The target is the late competence development protein ComFB from Pseudomonadota, possibly a single domain of it.

Target sequence: MSVLEQIHNHHEGEVVEAIARHLKDHPGFAGDADVLGDIACLALNRLPPRYIRHSVDYAFYRSEQERLETARAIEEAVQYAFAFVTRREPR

Starting nanobody, numbered sequentially rather than by an antibody scheme: EVQLVESGGGLVQPGGSLRLSCAASGGTFRILGMGWFRQAPGKEREFVAAIFVRSGSTAYADSVKGRFTISADNSKNTAYLQMNSLKPEDTAVYYCAKIGVLFRFDWGQGTLVTVSS

Structure prediction before any mutation:
């Protein structure tokens, strides 16, 4: 495993799960990896970067308030990303 | 290299049930989830269901919610799709997918499900 494969954005899992929960409202996006990848990138880029190697270190220091604030930020970032992509689609 | 092998497809009458399996091989990798997609002739591939490693949460397309159940056995790197109350509209090739960062997908070869009298 390369060094780069050991490093990941802490938000990536929650972003993917949040996007999946919104697919019912955007059936035309399902199975389109390019569109879904764009949505994930837009959402991740609106969040503070949290690159980690050992998730235990971050989980140990995360307050309950920080956890709730992060969950809200992820949902807002995902909603923005879907809206952004939907406004760009040709009619 | 990851290999995904689907099984469990076949011919079934309306109202019947099938259970699809998807075994992933090729070692450990950072997967975020596993999912099922389907493609009927002349149509675009559509999302069916997904299950995620971090939380065990699931997501379903509205057309299958309440009828299909996705589950996983992480010790076997295997995902399952229990399909109940099947309708002719469910006829499609069903593809298993590994879901990675930024919705990178690794796809299986597909298994045909036909719902017909």
């Amino acid at each position: 495993m390369s060094v780069l494969e050991q490093i990941h954005n802490h938000h990536e899992g929650e972003v993917v799960e949040a996007i999946a929960r919104h697919l019912k409202d955007h059936p035309g996006f399902a199975g389109d990896a390019d569109v879904l990848g764009d949505i994930a990138c837009l959402a991740l880029n609106r969040l503070p970067p949290r690159y980690i190697r050992h998730s235990v270190d971050y989980a140990f220091y995360r307050s309950e308030q920080e956890r709730l604030e992060t969950a809200r930020a992820i949902e807002e970032a995902v909603q923005y990303a879907f809206a952004f992509v939907t406004r760009r689609e040709p009619r | 290299e990851v290999q995904l092998v689907e099984s469990g497809g076949g011919l079934v009458q309306p109202g019947g049930s099938l259970r699809l399996s998807c075994a992933a091989s090729g070692g450990t990798f950072r997967i975020l989830g596993m999912g099922w997609f389907r493609q009927a002739p002349g149509k675009e591939r559509e999302f069916v269901a997904a299950i995620f490693v971090r939380s065990g949460s699931t997501a379903y397309a509205d057309s299958v919610k309440g009828r299909f159940t996705i589950s996983a056995d992480n010790s076997k790197n295997t995902a399952y799709l229990q399909m109940n109350s099947l309708k002719p509209e469910d006829t499609a090739v069903y593809y298993c997918a590994k879901i990675g960062v930024l919705f990178r997908f690794d796809w299986g070869q597909g298994t045909l499900v036909t719902v017909s009298s």

Nothing here has been made or tested in a laboratory, so all structures and binding effects are predictions.

## Mutant 1: L32A and S57K

The starting nanobody is the baseline. Its CDR1 residue Leu32 rests against target Gly13 and Val16, while Ser57 in CDR2 hydrogen-bonds to target Glu17. The mutant is disfavored by the calculation and has no reliable pose. Alanine may be too short to cover Val16, or lysine a poor fit at 57 despite the nearby acid.

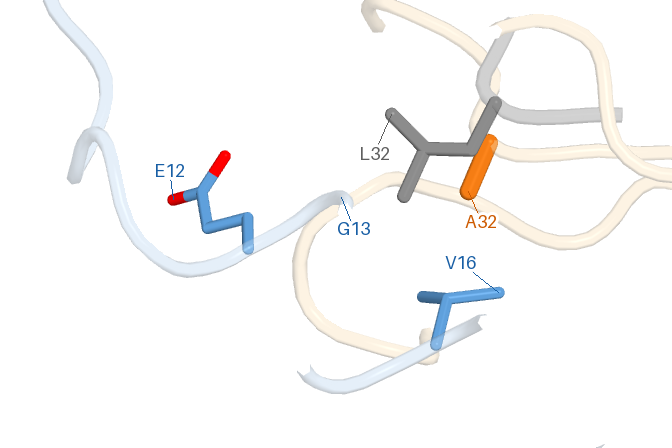
L32A beside target Glu12, Gly13 and Val16, with the old side chain in gray, the new one in orange and the target in blue. These views use one predicted model apiece and draw its polar contacts as dashes; the discussion ignores those that don't recur across predictions.

## Mutant 2: V53L and S57I

Both edits fall in CDR2, where Val53 has no consistent target contact and Ser57 bonds to target Glu17. The predicted effect is positive, and this mutant becomes the baseline.

Leu53 only grazes Glu17, while Ile57 lies against target Ala20 and Arg21. Nearby, binder Phe52 trades Glu17 for target Leu23, framework Phe47 trades Leu23 for target Gly31, and binder Arg54 leaves target Glu14 and gains a backbone hydrogen bond with Glu17. Covering Ala20 and the nonpolar stem of Arg21 plausibly outweighs the lost serine bond, though neither edit is tried alone.

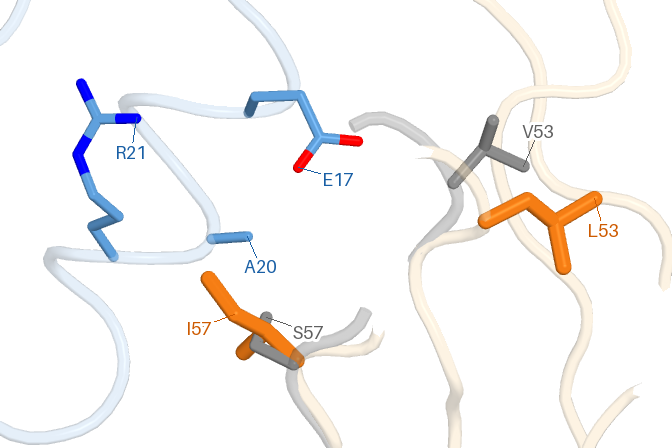
S57I and V53L near target Glu17, Ala20 and Arg21, with the old binder laid onto the new pose.

## Mutant 3: I57T, L102K and F103A

Binder Ile57 covers target Ala20 and Arg21. In CDR3, Leu102 touches target Cys41, and Phe103 sits among target Val16, Ile19, Leu36, Gly37 and Ala40. These edits are predicted to be severely damaging, and the binder cannot be placed with confidence. Each makes a hydrophobic contact residue smaller or more polar, so the likely cost is poorer cover of the target's nonpolar surface.

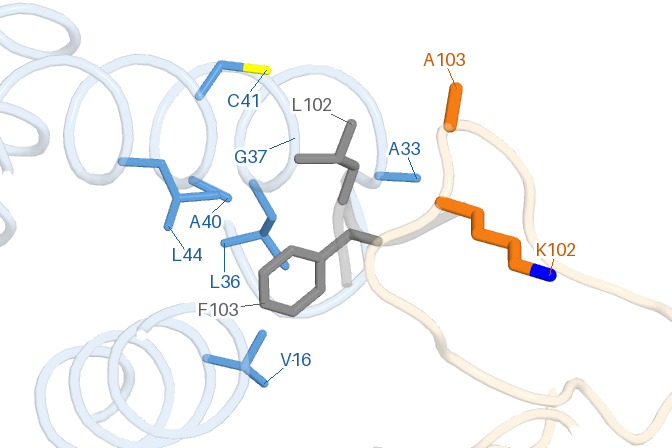
F103A and L102K near target Val16, Leu36, Ala40 and Cys41, with the mutant laid onto the baseline pose.

## Mutant 4: L32Y, R54S and F103A

Binder Leu32 touches target Val16, Arg54 lies along target Glu17 with a backbone hydrogen bond, and Phe103 occupies the hydrophobic patch between two target helices. The calculation disfavors the combination and gives no dependable pose. Removing the ring at 103 could leave that patch unfilled, but the other edits prevent a firm attribution.

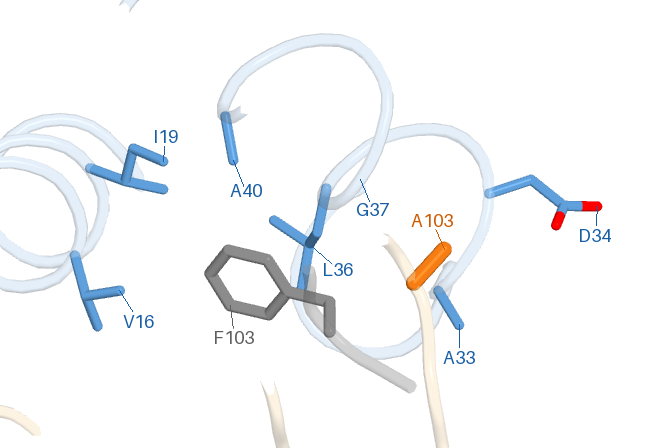
F103A among target Val16, Ile19, Leu36, Gly37 and Ala40.

## Mutant 5: L53A, I57F and F103L

In the baseline, binder Leu53 brushes target Glu17, Ile57 meets target Ala20 and Arg21, and Phe103 reaches target Val16, Ile19 and Leu36. The predicted effect is strongly negative, with the pose left uncertain. All three positions stay nonpolar, which suggests that size and shape matter here as well as hydrophobicity.

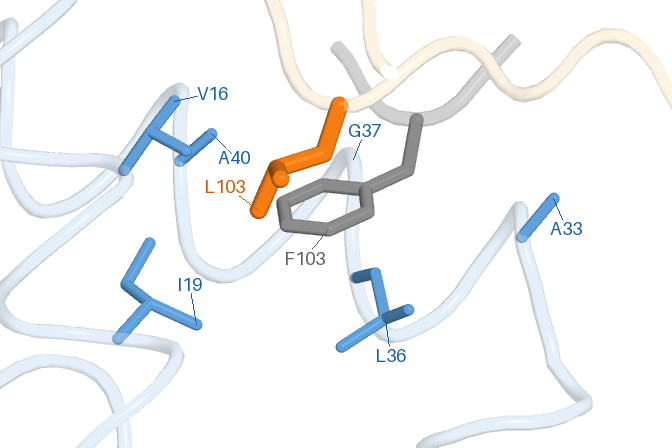
F103L beside target Val16, Ile19, Leu36 and Ala40.

## Mutant 6: R54W, F103L and F105H

These edits replace binder Arg54 next to target Glu17, Phe103 in the hydrophobic patch, and Phe105 against target Ala33. The mutant is heavily disfavored by the calculation, and no trustworthy complex emerges. It gives up a positive charge beside an acid, shrinks the side chain at 103 and brings a polar ring to an alanine. Any of these could contribute.

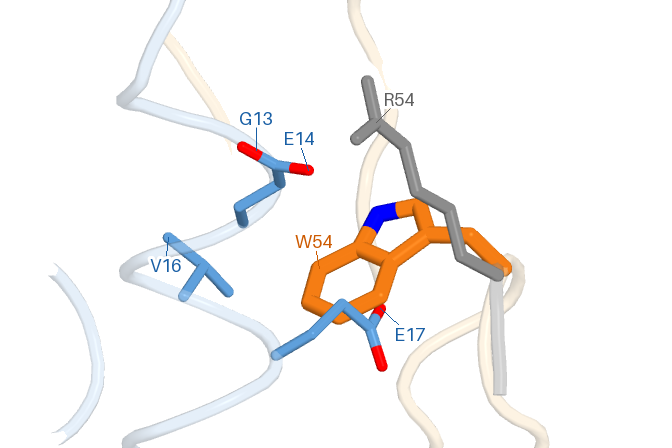
R54W near target Gly13, Glu14, Val16 and Glu17, with the mutant laid onto the baseline pose.

## Mutant 7: G100Y, L102Y and F103I

All three edits are in CDR3. Gly100 makes only glancing contact with target Val16, Leu102 meets target Cys41, and Phe103 spans the patch from target Val16 to Ala40. The set is predicted to be highly damaging, and its binding mode is unresolved. Two added rings may crowd the loop, while isoleucine may not reproduce the broad, flat contact of phenylalanine.

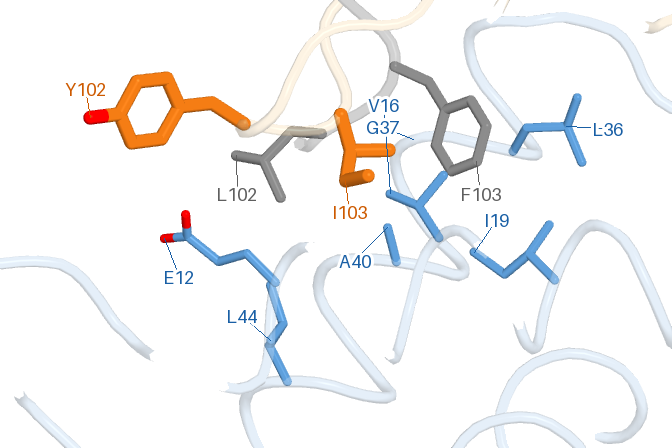
F103I and L102Y near target Val16, Ile19, Leu36, Ala40 and Leu44.

## Mutant 8: L32Y

This single edit replaces the CDR1 leucine that touches target Val16. It is predicted to be advantageous and joins V53L and S57I in the baseline.

Tyr32 keeps Val16, extends over target Gly13 and Glu12, and hydrogen-bonds to Glu12. Binder Phe29 also gains contact with target His8. Glycine leaves room on the helix surface, so a flat ring with a polar tip probably suits this spot. The loss in mutant 4, which also carried L32Y, now points toward R54S, F103A or the combination.

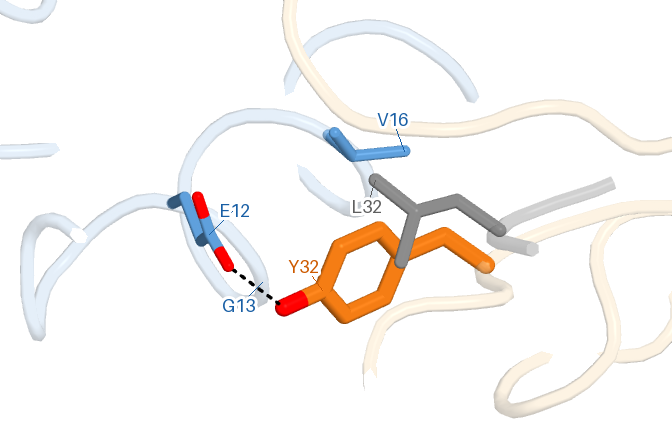
L32Y against target Glu12, Gly13 and Val16.

## Mutant 9: F29L

Phe29 in CDR1 leans on His8, in a loop of the target. The edit is predicted to be tolerated, with essentially no change, and the baseline keeps phenylalanine. Leu29 makes no persistent target contact, so the interaction with His8 from this position appears to add little.

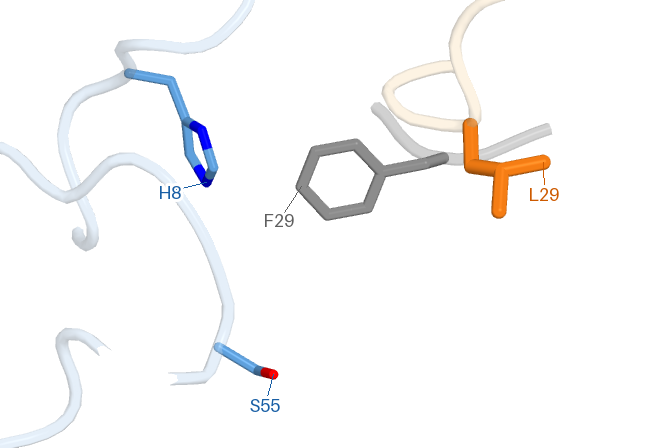
F29L near the target's His8 and Ser55.

## Mutant 10: F29P, Y32R and F105Y

Binder Phe29 touches target His8, Tyr32 bonds to target Glu12 while covering Gly13 and Val16, and Phe105 contacts target Ala33. The calculation strongly disfavors this mutant and cannot settle on a pose. Arginine could in principle pair with Glu12, but it may cover the helix less well than a ring. Proline could also distort CDR1, and the hydroxyl at 105 may lack a partner.

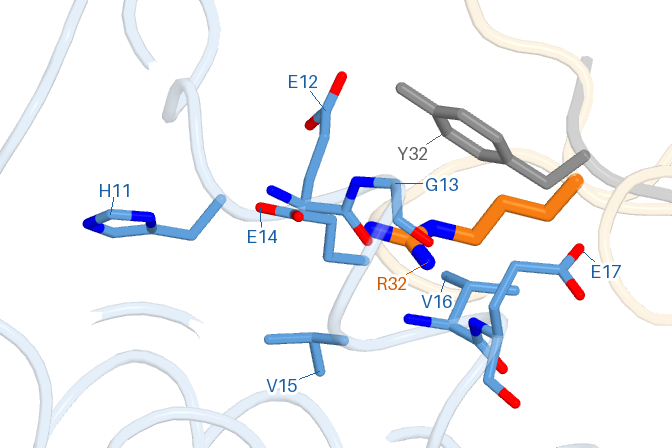
Y32R near target Glu12, Gly13 and Val16, with the mutant laid onto the baseline pose.

## Mutant 11: Y32F and L102Y

Binder Tyr32 supplies a hydrogen bond to target Glu12, and Leu102 rests on target Ala40 and Cys41. The predicted effect is negative.

Phe32 still covers Glu12, Gly13 and Val16 but cannot make the bond. Tyr102 keeps Cys41 and exchanges Ala40 for target Leu44. Binder Ile57 gains target Lys24, but Phe47 loses target Ala30 and Gly31, and Phe52 loses target Leu23. The missing hydroxyl may be responsible, or the larger residue at 102 may shift how the binder sits.

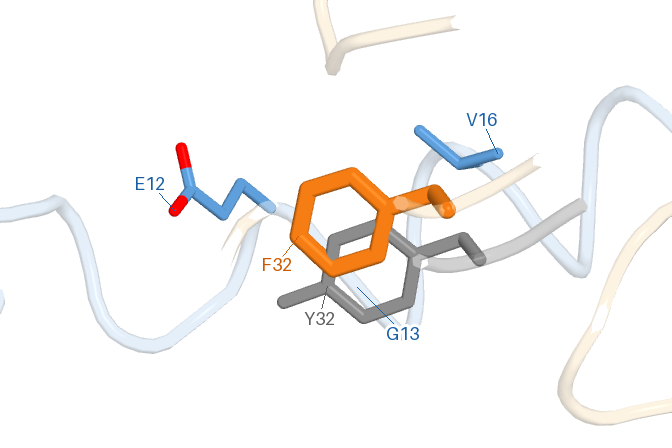
Y32F beside target Glu12, Gly13 and Val16.

## Mutant 12: S55N and F103L

Ser55 in CDR2 hydrogen-bonds to target Glu17, including through the backbone, and binder Phe103 contacts target Val16, Ile19, Leu36 and Ala40. The pair is predicted to be very damaging, leaving no credible pose. Asparagine may disturb the bonding geometry at Glu17. However, Phe103 is the recurring suspect, since every mutant replacing it has fared worse, whatever the accompanying edits.

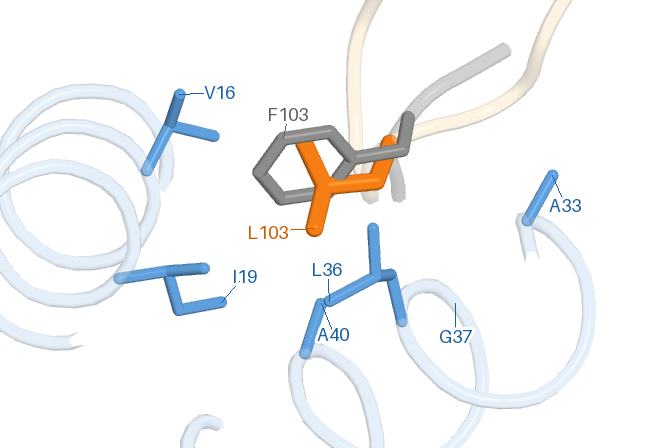
F103L within the patch formed by target Val16, Ile19, Leu36 and Ala40.

## Mutant 13: F52Y, V101P and F105L

Phe52 in CDR2 covers target Val16, Ala20 and Leu23. In CDR3, Val101 touches target Glu12 and Phe105 touches target Ala33. The mutant is strongly favored by the calculation, and all three edits enter the baseline.

Each new residue contacts the same partners as its predecessor, so the contacts do not explain the gain. Proline may hold CDR3 in a suitable shape, or tyrosine and leucine may fit more closely, but the credit belongs to the set.

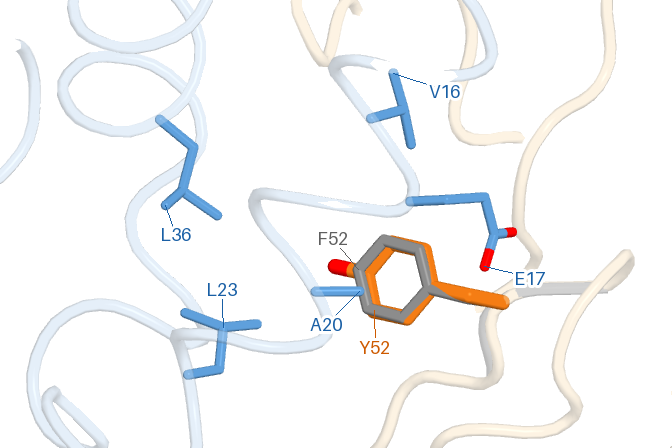
F52Y beside target Val16, Glu17, Ala20, Leu23 and Leu36.

## Mutant 14: I57E, P101K and L102N

Binder Ile57 lies on target Ala20 and Arg21, Pro101 on target Glu12, and Leu102 on target Ala40 and Cys41. The predicted effect is sharply negative, and no reliable placement is found. Glutamate near Arg21 and lysine near Glu12 look complementary on paper. Exposed salt bridges often yield little, however, and here they probably cannot repay the loss of nonpolar contact.

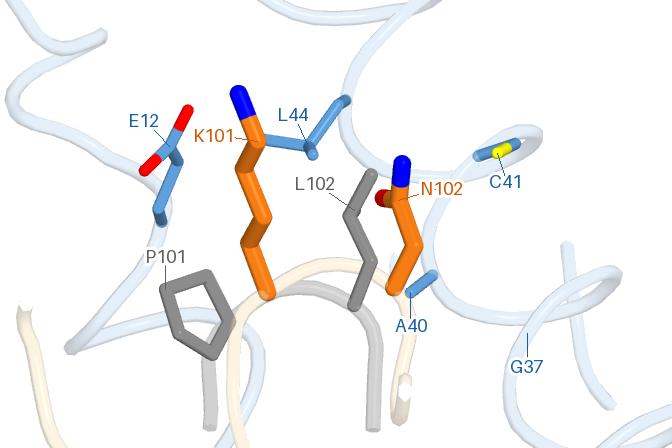
L102N and P101K near target Glu12, Ala40, Cys41 and Leu44.

## Mutant 15: I57F

The only edit replaces the CDR2 isoleucine lying against target Ala20 and Arg21. It is predicted to be severely damaging. Phe57 touches the same residues, so the contacts offer no explanation. The site may suit a compact, branched side chain better than a rigid ring. This edit could also have contributed to the loss in mutant 5.

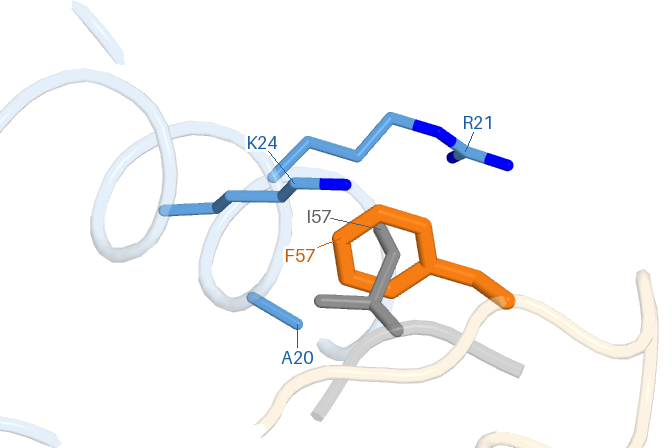
I57F next to target Ala20, Arg21 and Lys24.

## Mutant 16: Y52L, S55R and L102I

Binder Tyr52 covers target Val16, Ala20 and Leu23, Ser55 bonds to target Glu17, and Leu102 meets target Ala40 and Cys41. The calculation heavily disfavors the mutant, whose pose is uncertain. Losing the ring at 52, crowding Glu17 with a long arginine and moving the branch point at 102 are all possible causes.

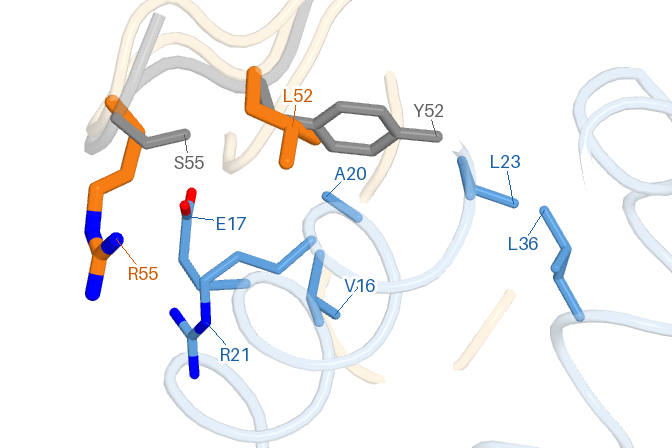
Y52L and S55R near target Val16, Glu17, Ala20 and Leu23, with the mutant laid onto the baseline pose.

## The resulting design

The best design overall is mutant 13, which carries L32Y, F52Y, V53L, S57I, V101P and F105L. It is strongly favored over the start by the calculation, and its interface is modelled with confidence.

Final sequence: EVQLVESGGGLVQPGGSLRLSCAASGGTFRIYGMGWFRQAPGKEREFVAAIYLRSGITAYADSVKGRFTISADNSKNTAYLQMNSLKPEDTAVYYCAKIGPLFRLDWGQGTLVTVSS

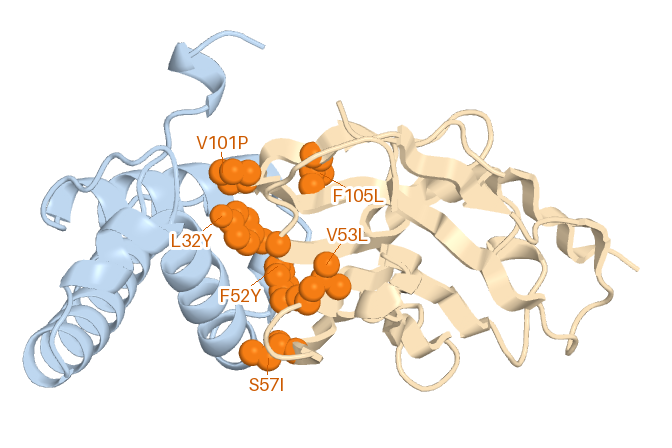
The final complex, with the target in pale blue, the binder in pale orange and side chains that differ from the start as orange spheres.

## What the target wants

The predictions favor well-fitted nonpolar cover of the target's helices, with hydrogen bonds to its glutamates. At the center, binder Phe103 sits among target Val16, Ile19, Leu36, Gly37 and Ala40. Alanine, leucine and isoleucine there appear only in disfavored mutants, though always alongside other edits. The favored CDR3 also has Pro101 at target Glu12, Leu102 on Ala40 and Cys41, and Leu105 on Ala33.

The clearest single-edit evidence supports tyrosine over leucine at binder position 32, where it covers target Gly13 and Val16 and bonds to Glu12. It also supports isoleucine over phenylalanine at 57, against target Ala20 and Arg21. The favored designs keep an aromatic residue at 52 over target Val16, Ala20 and Leu23, with Arg54 and Ser55 at target Glu17. In the final model, binder Arg30 touches target His8 and forms a salt bridge with Glu12, while framework Phe47 covers target Ala30 and Gly31. Binder position 29 accepts leucine with little predicted effect.

The predictions argue against shrinking Phe103, placing phenylalanine at 57, or trading nonpolar contacts for charges merely because an opposite charge lies nearby.